# Designing an antibody Fv against ribosomal protein bS16

The target was bacterial small ribosomal subunit protein bS16: MSVKIRLARRGAKKKPFYRIVAADVESPRDGKFLESVGTYDPMVEPAAIILNEERIRYWMGEGATPTTTVKSILKKQGFSSNPA

The starting Fv (numbered sequentially along each chain; H: marks heavy, L: light, and target residues are unprefixed): VH: QVQLVESGGGVVRPGRSLRLSCAASGFTFSSDYMNWVRQAPGKGLEWVAYISNDGSRKYYRDSVKGRFTISRDDSKNTLYLQMNSLRTEDTAVYYCARRIIRRLPSDGDTYAVFVWGLGTTVTVSS VL: DIVMTQSPLSLSVTPGEPASISCRSSQSDDDWELKLLLDWYLQKPGHSPQLLIYLVSNRASGVPDRFSGSGSGTEYTLKISRVEAEDVGVYYCMQEFLYELTFGQGTKLEIK

Folding the sequences together gives this model.
């Protein structure tokens, strides 16, 4: 099973709000995900980002890869796969 | 009328410093995020840095981190870019850009519009 | 890192003919229903960039209706229905994400 850490859009039309989820790469776009590991809300100023860093590290340790978008979020938040 | 006017560019040798200024008028400067964007001769546009409206959040492209500092003085309506340890690859026209948040009335979608200054030229050569 | 890829990088167009410029974002290839903050700018020779299209398809004030934007997901398009001499310059797609701006390489439009 290959796992991605990706954004999944939620909320009303044209009002983006996102979960950050671990999901099987073969899951359909509107299908089930394995775990919600954060949120991203671009509709507030400054944009709100919540990360469950422990669970993100768990999934990445199991071979999960983030999408380009999630990589950008993690970088902006100062996330490290190997905390000191 | 909104205006952004950059200054402080010039010709310098590698390793030297320059300070760019962007004088703002025609809007409430303290309300907006501000940016520096550069364009090397014959090349495309490249984001350099932004600073939040209250100055508390500053972010830089990786290639300039530790060398460049973005700042603002709201009492003078002026954005700054302090450029230290300049390299030849920093040669470019530098634009300041104002980030304006807008919201579509019917749908509530949020978007940003950017208003650009005139640019100031920095040349770093031996 | 987020990458915006424009195609073509250069256009030579006879006045009155259409032009089309595409822009592909690396950001939304595996994300579910990500909505991009995508704009189009025109930089005329000797000038700073000027906004043409914001939020994919909305024309900025004063922009002629011969300019249109469309797209979703990873692919976005700027179309000019009938190119005029004043349209020469370099066209950029731009995306904003978490306050960072990412530009395409630019597409230079010239008149034949």
């Amino acid at each position: 099973m290959s796992v991605k850490i990706r954004l999944a859009r939620r909320g009303a039309k044209k009002k983006p709000f996102y979960r950050i989820v671990a999901a099987d790469v073969e899951s359909p776009r509107d299908g089930k995900f394995l775990e919600s590991v954060g949120t991203y809300d671009p509709m507030v100023e400054p944009a709100a980002i919540i990360l469950n860093e422990e669970r993100i590290r768990y999934w990445m340790g199991e071979g999960a890869t983030p999408t380009t978008t999630v990589k950008s979020i993690l970088k902006k938040q100062g996330f490290s796969s190997n905390p000191a | 009328q909104v205006q952004l006017v950059e200054s402080g560019g010039g010709v310098v040798r590698p390793g030297r410093s320059l300070r760019l200024s962007c004088a703002a008028s025609g809007f409430t400067f303290s309300s907006d995020y501000m940016n520096w964007v550069r364009q090397a001769p014959g090349k495309g546009l490249e984001w350099v840095a932004y600073i939040s409206n209250d100055g508390s959040r500053k972010y830089y492209r990786d290639s300039v981190k530790g060398r460049f500092t973005i700042s603002r003085d709201d009492s003078k309506n002026t954005l700054y870019l302090q450029m230290n340890s300049l390299r030849t690859e920093d040669t470019a026209v530098y634009y300041c850009a104002r980030r304006i948040i807008r919201r579509l009335p019917s749908d509530g979608d949020t978007y940003a519009v950017f208003v650009w200054g005139l640019g100031t030229t920095v040349t770093v050569s031996s | 890192d987020i990458v915006m890829t424009q195609s073509p990088l250069s256009l030579s167009v006879t006045p009155g003919e259409p032009a089309s410029i595409s822009c592909r974002s690396s950001q939304s290839d595996d994300d579910w229903e990500l909505k991009l903050l995508l704009d189009w700018y025109l930089q005329k020779p000797g000038h700073s960039p000027q906004l043409l299209i914001y939020l994919v398809s909305n024309r900025a004030s004063g922009v002629p209706d011969r300019f249109s934007g469309s797209g979703s997901g990873t692919e976005y398009t700027l179309k000019i229905s009938r190119v005029e001499a004043e349209d020469v310059g370099v066209y950029y797609c731009m995306q904003e994400f978490l306050y960072e701006l990412t530009f395409g390489q630019g597409t230079k439009l010239e008149i034949k």

All structures and binding outcomes here were computed rather than measured.

## The light-chain loops and CDR-H1

Round 1 tried L:W32S + L:K35P, and predicted affinity decreased sharply. In CDR-L1, L:Trp32 had rested against Arg6, Ala8, Pro28 and Arg29, while the L:Lys35 backbone hydrogen-bonded to Tyr18. No reliable pose emerged, perhaps because serine removed a broad packing surface and proline constrained the loop.

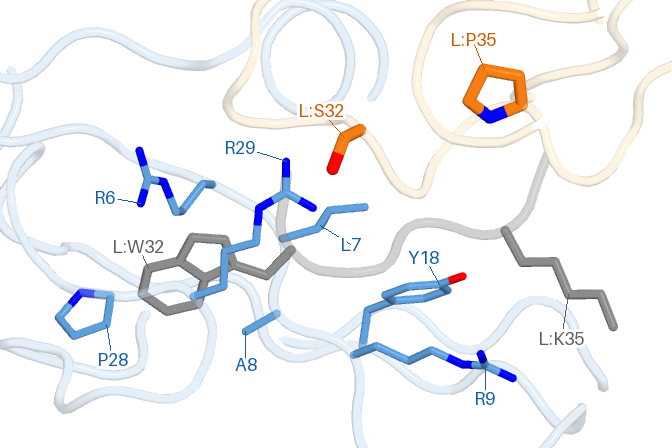
L:W32S + L:K35P overlaid on the earlier pose near Arg6, Tyr18 and Arg29, with old side chains gray, new ones orange and target residues blue. Dashes in these pictures mark polar contacts in a single prediction; the description keeps to bonds found in a majority of the models.

Round 2, H:D107I + L:F97L, gave a much poorer predicted binder. H:Asp107 had only grazed Lys14, but L:Phe97 in CDR-L3 had nestled among Tyr40, Thr69, Ser72 and Ile73. The variant could not be placed confidently; leucine may have underfilled that site.

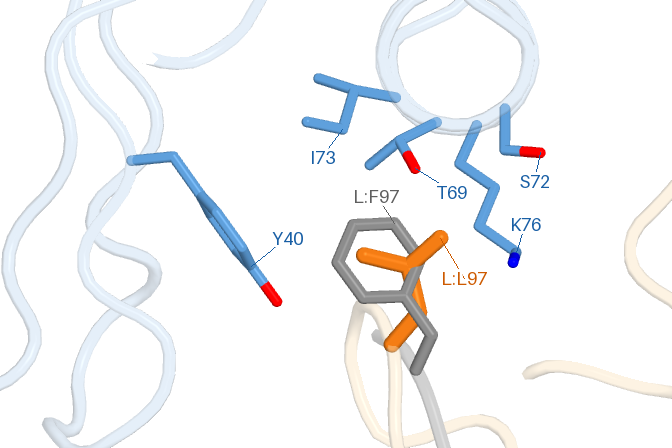
L:F97L beside Tyr40, Thr69, Ser72 and Ile73.

In round 3, H:Y33S + L:F97W outperformed the start in silico and became the working design. The pose shifted. In CDR-H1, H:Ser33 hydrogen-bonded to Glu45, which tyrosine had merely brushed. L:Trp97 kept the aromatic packing and hydrogen-bonded to Ser72, while H:Arg57 gained a bond to Gln77 and H:Arg99 reached the Pro42 and Val44 backbone. Either mutation could have driven the gain.

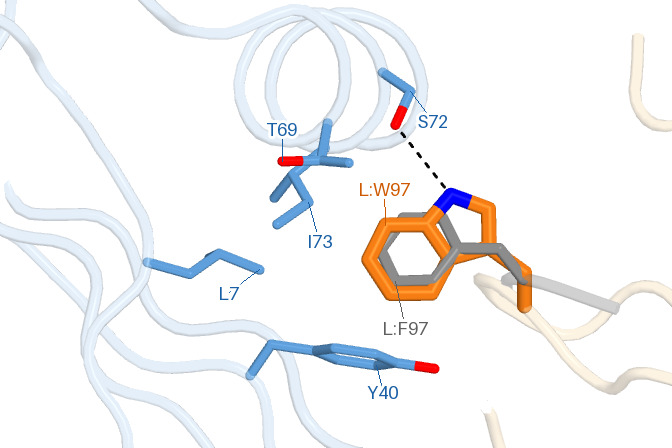
L:F97W among Tyr40, Thr69, Ser72 and Ile73.

## Around Glu45 and Arg9

Round 4 introduced H:Y50A + H:I101L, which the calculation strongly disfavored. H:Tyr50 had scarcely met Pro46, and alanine made no steady contact. In CDR-H3, leucine kept H:Ile101's contact with Glu45 but lost Val44, suggesting that side-chain branching mattered. CDR-H2 also lost contacts with Lys76 and Gln77.

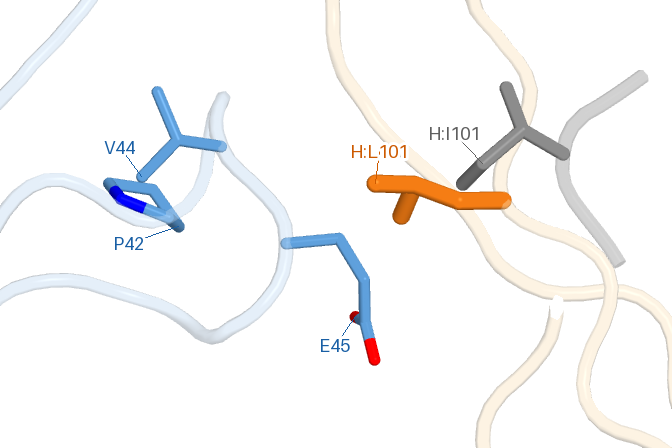
H:I101L near Val44 and Glu45, with the old binder overlaid on the new pose.

With H:N53Y + L:E33K in round 5, predicted affinity decreased steeply. H:Asn53 had lain loosely by Glu45 and Pro46, and L:Glu33 by Arg6, Arg9 and Arg29. Such faint contacts did not explain why the pose became uncertain, although those arginines might have repelled lysine.

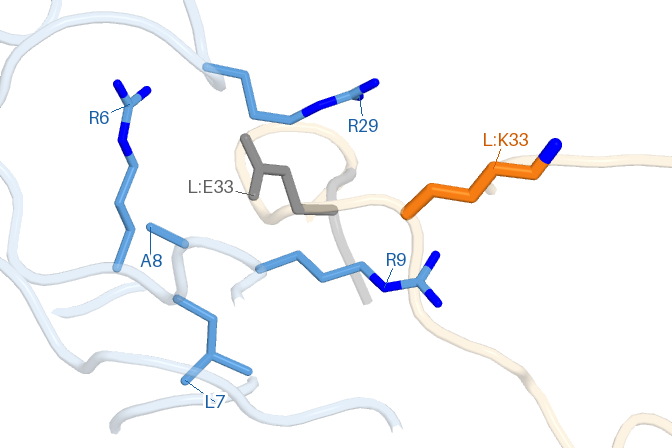
L:E33K near Arg6, Arg9 and Arg29.

Round 6, H:R99E + L:S28P, underperformed badly in silico. H:Arg99 had formed a salt bridge with Glu45 and bonded to the neighboring backbone, while L:Ser28 had touched Thr68. No dependable pose remained. Glutamate probably set like charges together, and it could not donate arginine's hydrogen bonds.

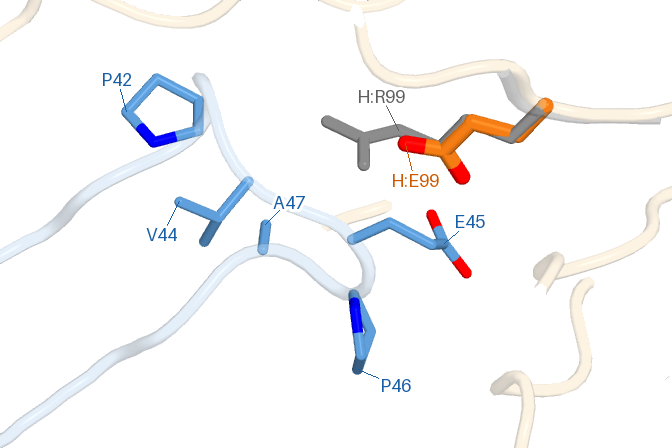
H:R99E overlaid on the earlier pose beside Pro42, Val44 and Glu45.

## CDR-L3 and the surface from Ala47 to Lys76

Round 7 paired H:T110N + L:Y99H and yielded a poorer predicted binder. H:Thr110's hydrogen bond to the Met43 backbone gave way to simple packing. Histidine preserved L:Tyr99's contacts with Ala47 but lost Ile49 and Lys76, plausibly because its smaller ring could not span them.

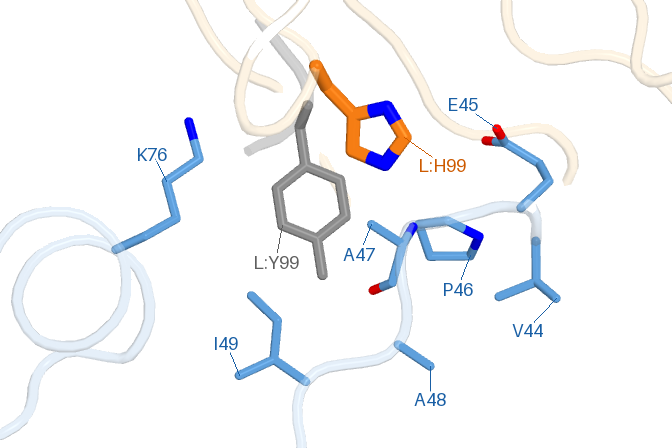
L:Y99H beside Ala47, Ile49 and Lys76.

In round 8, H:I101N + L:Y99I was heavily disfavored by the calculation. Polar asparagine gave up H:Ile101's packing against Val44 and Glu45. Isoleucine hardly reached Ala47 and lacked the hydroxyl with which L:Tyr99 had presumably bonded to its backbone.

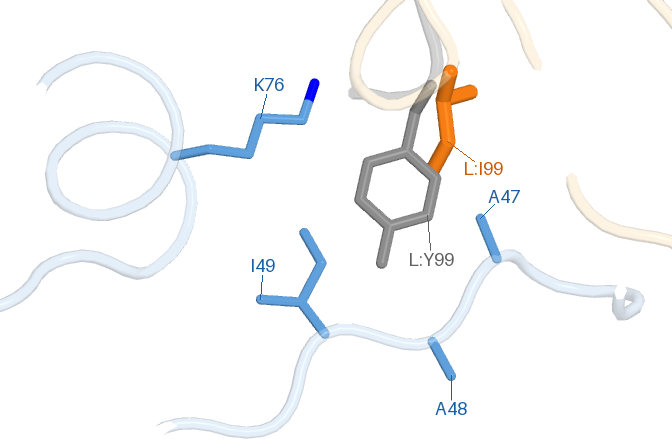
L:Y99I near Ala47, Ile49 and Lys76.

Round 9 tested H:R57S + L:L98Y, a far poorer predicted binder. H:Arg57 had bonded to Gln77, and L:Leu98 had fitted between Tyr40 and the helix bearing Ser72, Ile73 and Lys76. The pose was left unresolved; serine may have been too short, or tyrosine too bulky.

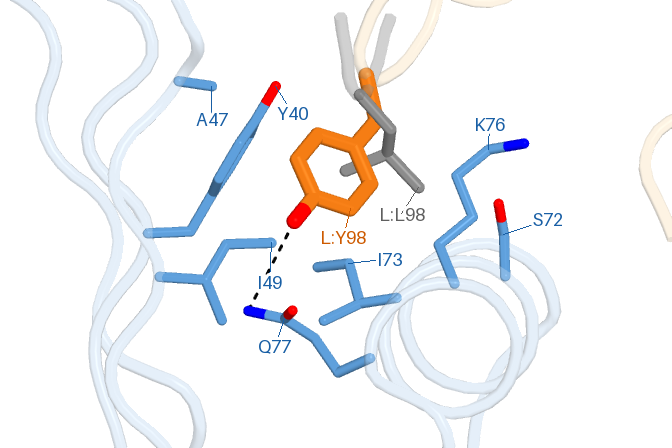
L:L98Y among Tyr40, Ile73 and Lys76.

Round 10 brought L:D31N + L:L98D and a large decrease in predicted affinity. L:Asp31 had hydrogen-bonded to Thr67, Thr69 and the Leu7 backbone, a network that neutral asparagine might have weakened. Aspartate in place of L:Leu98 probably put charge against a largely nonpolar patch, though there was no trustworthy pose to inspect.

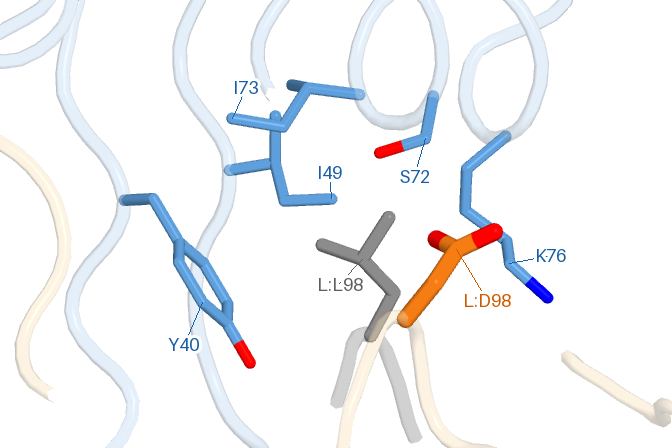
L:L98D overlaid on the earlier pose near Tyr40, Ile49 and Ile73.

In round 11, H:S31E + L:L98F underperformed greatly in silico. H:Glu31, like serine, only skimmed Glu45, but brought a like charge near it. Phenylalanine added Ile49 and Gln77 to leucine's contacts while losing Ser72 and the backbone bond to Lys76. Touching more residues did not ensure a better fit.

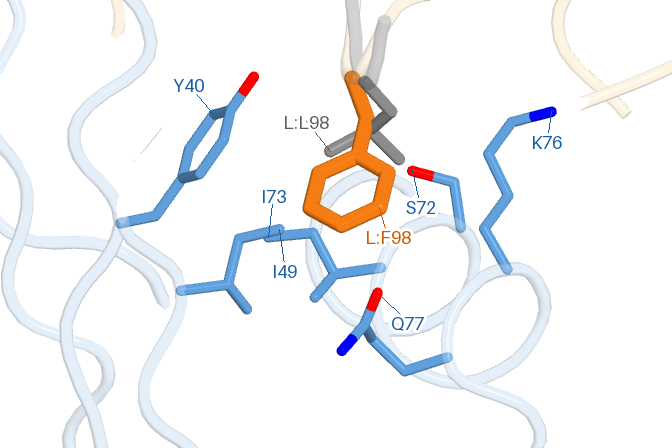
L:L98F among Tyr40, Ile49, Lys76 and Gln77.

Round 12, H:G108Y + L:W97Y, was strongly disfavored by the calculation. H:Tyr108 reached Lys13, whereas glycine had held no steady contact. In a shifted pose, L:Tyr97 hydrogen-bonded to Thr69 but lost tryptophan's packing against Tyr40 and Ile73, possibly a costly trade of nonpolar burial for polar bonds.

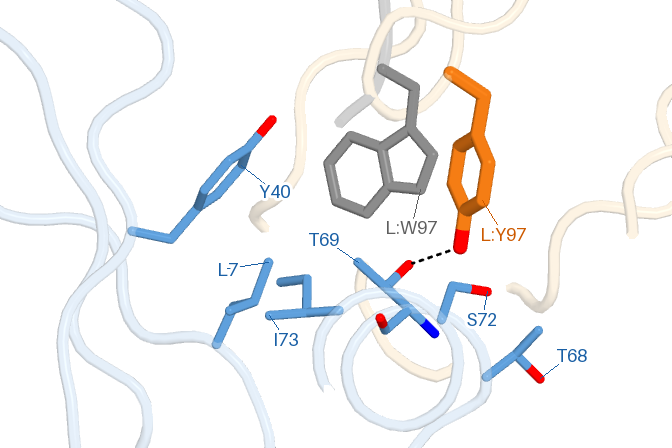
L:W97Y beside Tyr40, Thr69 and Ile73.

## The heavy-chain loops and CDR-L1

Round 13 combined H:S33Y + L:W32S and produced a much poorer predicted binder. The restored tyrosine still hydrogen-bonded to Glu45, but serine's backbone bond disappeared, as did CDR-H3 contacts with Val44. L:Ser32 barely reached Arg29, where tryptophan's broad ring had packed.

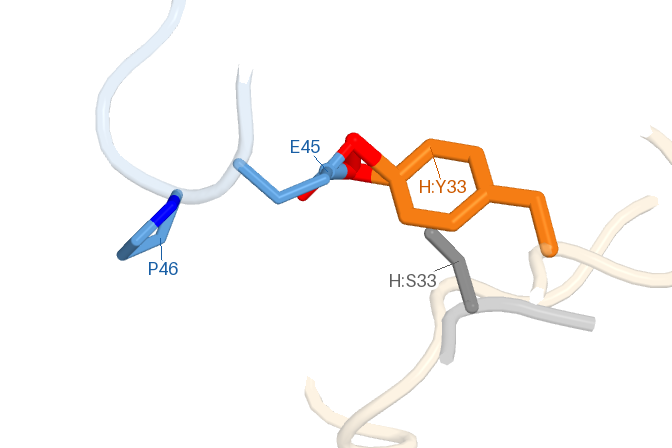
H:S33Y beside Glu45 and Pro46.

After H:S33K + L:D31W in round 14, predicted affinity decreased sharply. Both replaced small hydrogen-bonding residues, H:Ser33 at Glu45 and L:Asp31 at Thr67 and Thr69. No convincing pose was found, and tryptophan may have been too large for that polar niche at the start of the target helix.

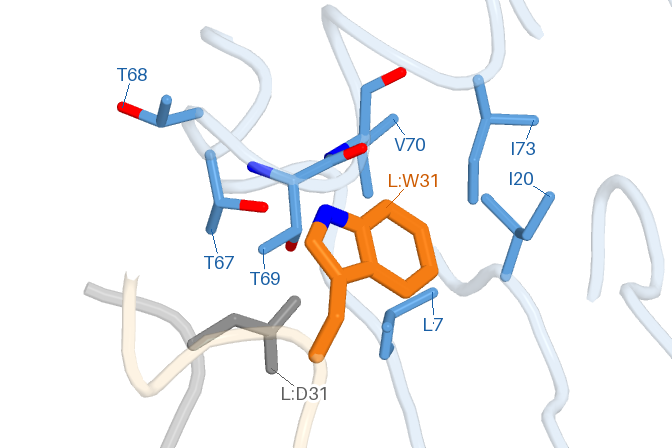
L:D31W overlaid on the earlier pose near Leu7, Thr67 and Thr69.

Round 15, H:S52Y + H:R99L, underperformed by a wide margin in silico. H:Ser52 had sat against Pro46, where tyrosine might have been crowded, and leucine could not reproduce H:Arg99's salt bridge or its bonds to the target backbone. As in round 6, a variant lacking this arginine had no reliable placement.

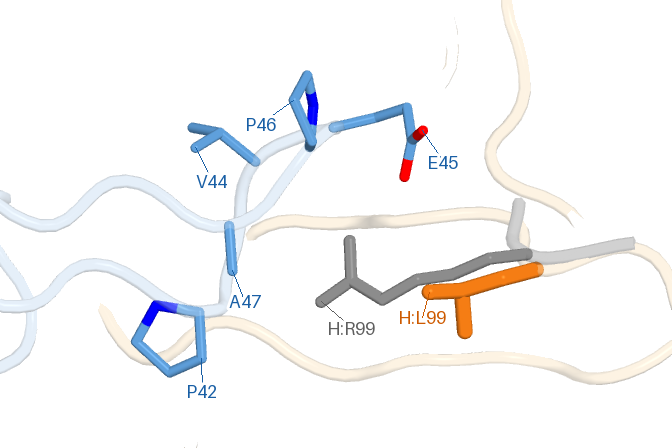
H:R99L overlaid on the earlier pose beside Pro42, Val44 and Glu45.

In round 16, H:S52M + H:I101R was disfavored by the calculation. Methionine kept the Pro46 contact, while arginine exchanged isoleucine's packing for a Glu45 salt bridge and a bond to the Met43 backbone. The pose moved and H:Ser33 let go of Glu45, so the new charge may have displaced an existing partner.

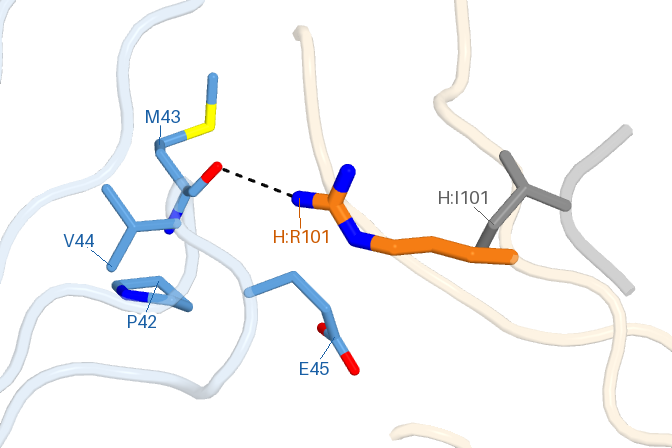
H:I101R near Met43, Val44 and Glu45, with the old binder overlaid on the new pose.

Round 17 tried L:E33Q + L:K35I, a better predicted binder that became the working design. Glutamine settled against Arg9, which glutamate had only brushed. Isoleucine retained the backbone bond to Tyr18 and added packing against Pro16, whose nonpolar ring plausibly suited it. The two contributions could not be separated.

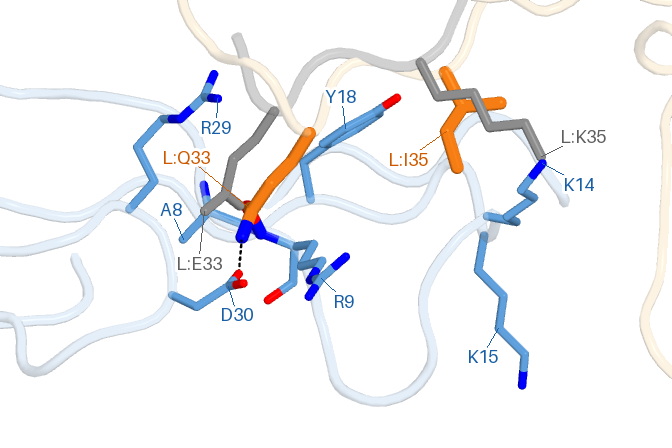
L:E33Q + L:K35I near Arg9, Tyr18 and Arg29.

With H:S33K + L:I35V in round 18, predicted affinity decreased. Lysine replaced serine's hydrogen bonds to Glu45 with a salt bridge, while H:Arg99 lost its own, suggesting competition for one carboxylate. The shorter valine kept the Tyr18 bond but touched Arg9 instead of Pro16.

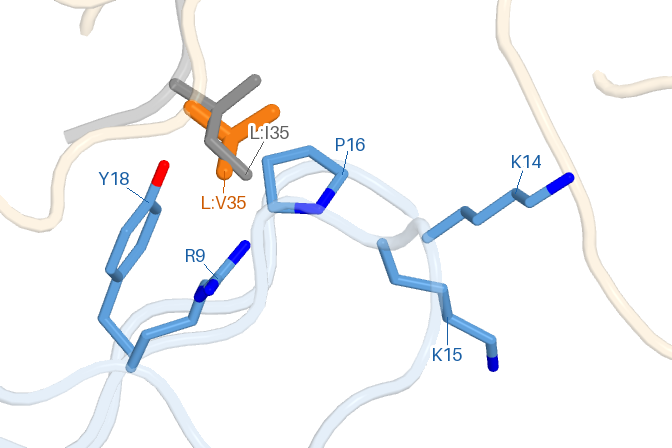
L:I35V beside Arg9, Pro16 and Tyr18.

## The whole interface

The best design carried H:Y33S + L:F97W from round 3 and L:E33Q + L:K35I from round 17, and was a far better predicted binder than the start, with a confidently modelled interface: VH: QVQLVESGGGVVRPGRSLRLSCAASGFTFSSDSMNWVRQAPGKGLEWVAYISNDGSRKYYRDSVKGRFTISRDDSKNTLYLQMNSLRTEDTAVYYCARRIIRRLPSDGDTYAVFVWGLGTTVTVSS VL: DIVMTQSPLSLSVTPGEPASISCRSSQSDDDWQLILLLDWYLQKPGHSPQLLIYLVSNRASGVPDRFSGSGSGTEYTLKISRVEAEDVGVYYCMQEWLYELTFGQGTKLEIK

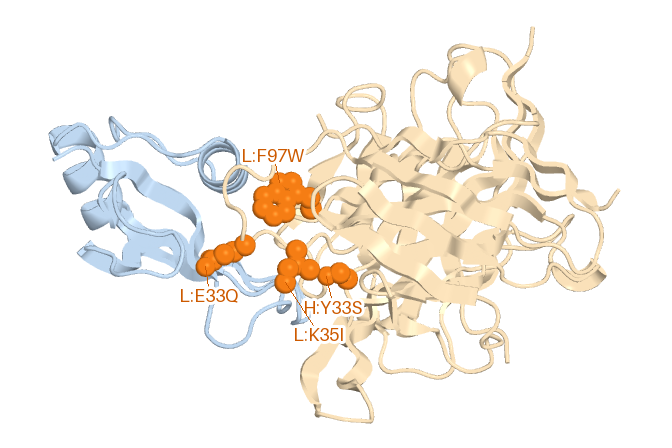
The final complex, with the target pale blue, the binder pale orange and side chains that differ from the start as orange spheres.

Because mutations came in pairs, preferences at single positions remained inferences. In CDR-L3, the predictions favored a large aromatic, L:Trp97, against Tyr40, Thr69 and Ile73, an aliphatic L:Leu98 beside it, and L:Tyr99 spanning Ala47, Ile49 and Lys76. In CDR-L1, they favored a small hydrogen-bond acceptor, L:Asp31, at Thr67 and Thr69, aromatic L:Trp32 at Arg29, neutral L:Gln33 at Arg9 and nonpolar L:Ile35 at Pro16. Around Glu45, they favored complementary partners: small polar H:Ser33, positive H:Arg99 and branched hydrophobic H:Ile101.

The predictions disfavored designs that removed H:Arg99, crowded Glu45 with further positive charges, shrank the contacting light-chain aromatics, or replaced L:Leu98 with a ring or a charge. They also weighed against prolines at the tested CDR-L1 positions. Several poorer predicted binders gained a contact while losing others nearby, so each new bond was best judged alongside what it displaced.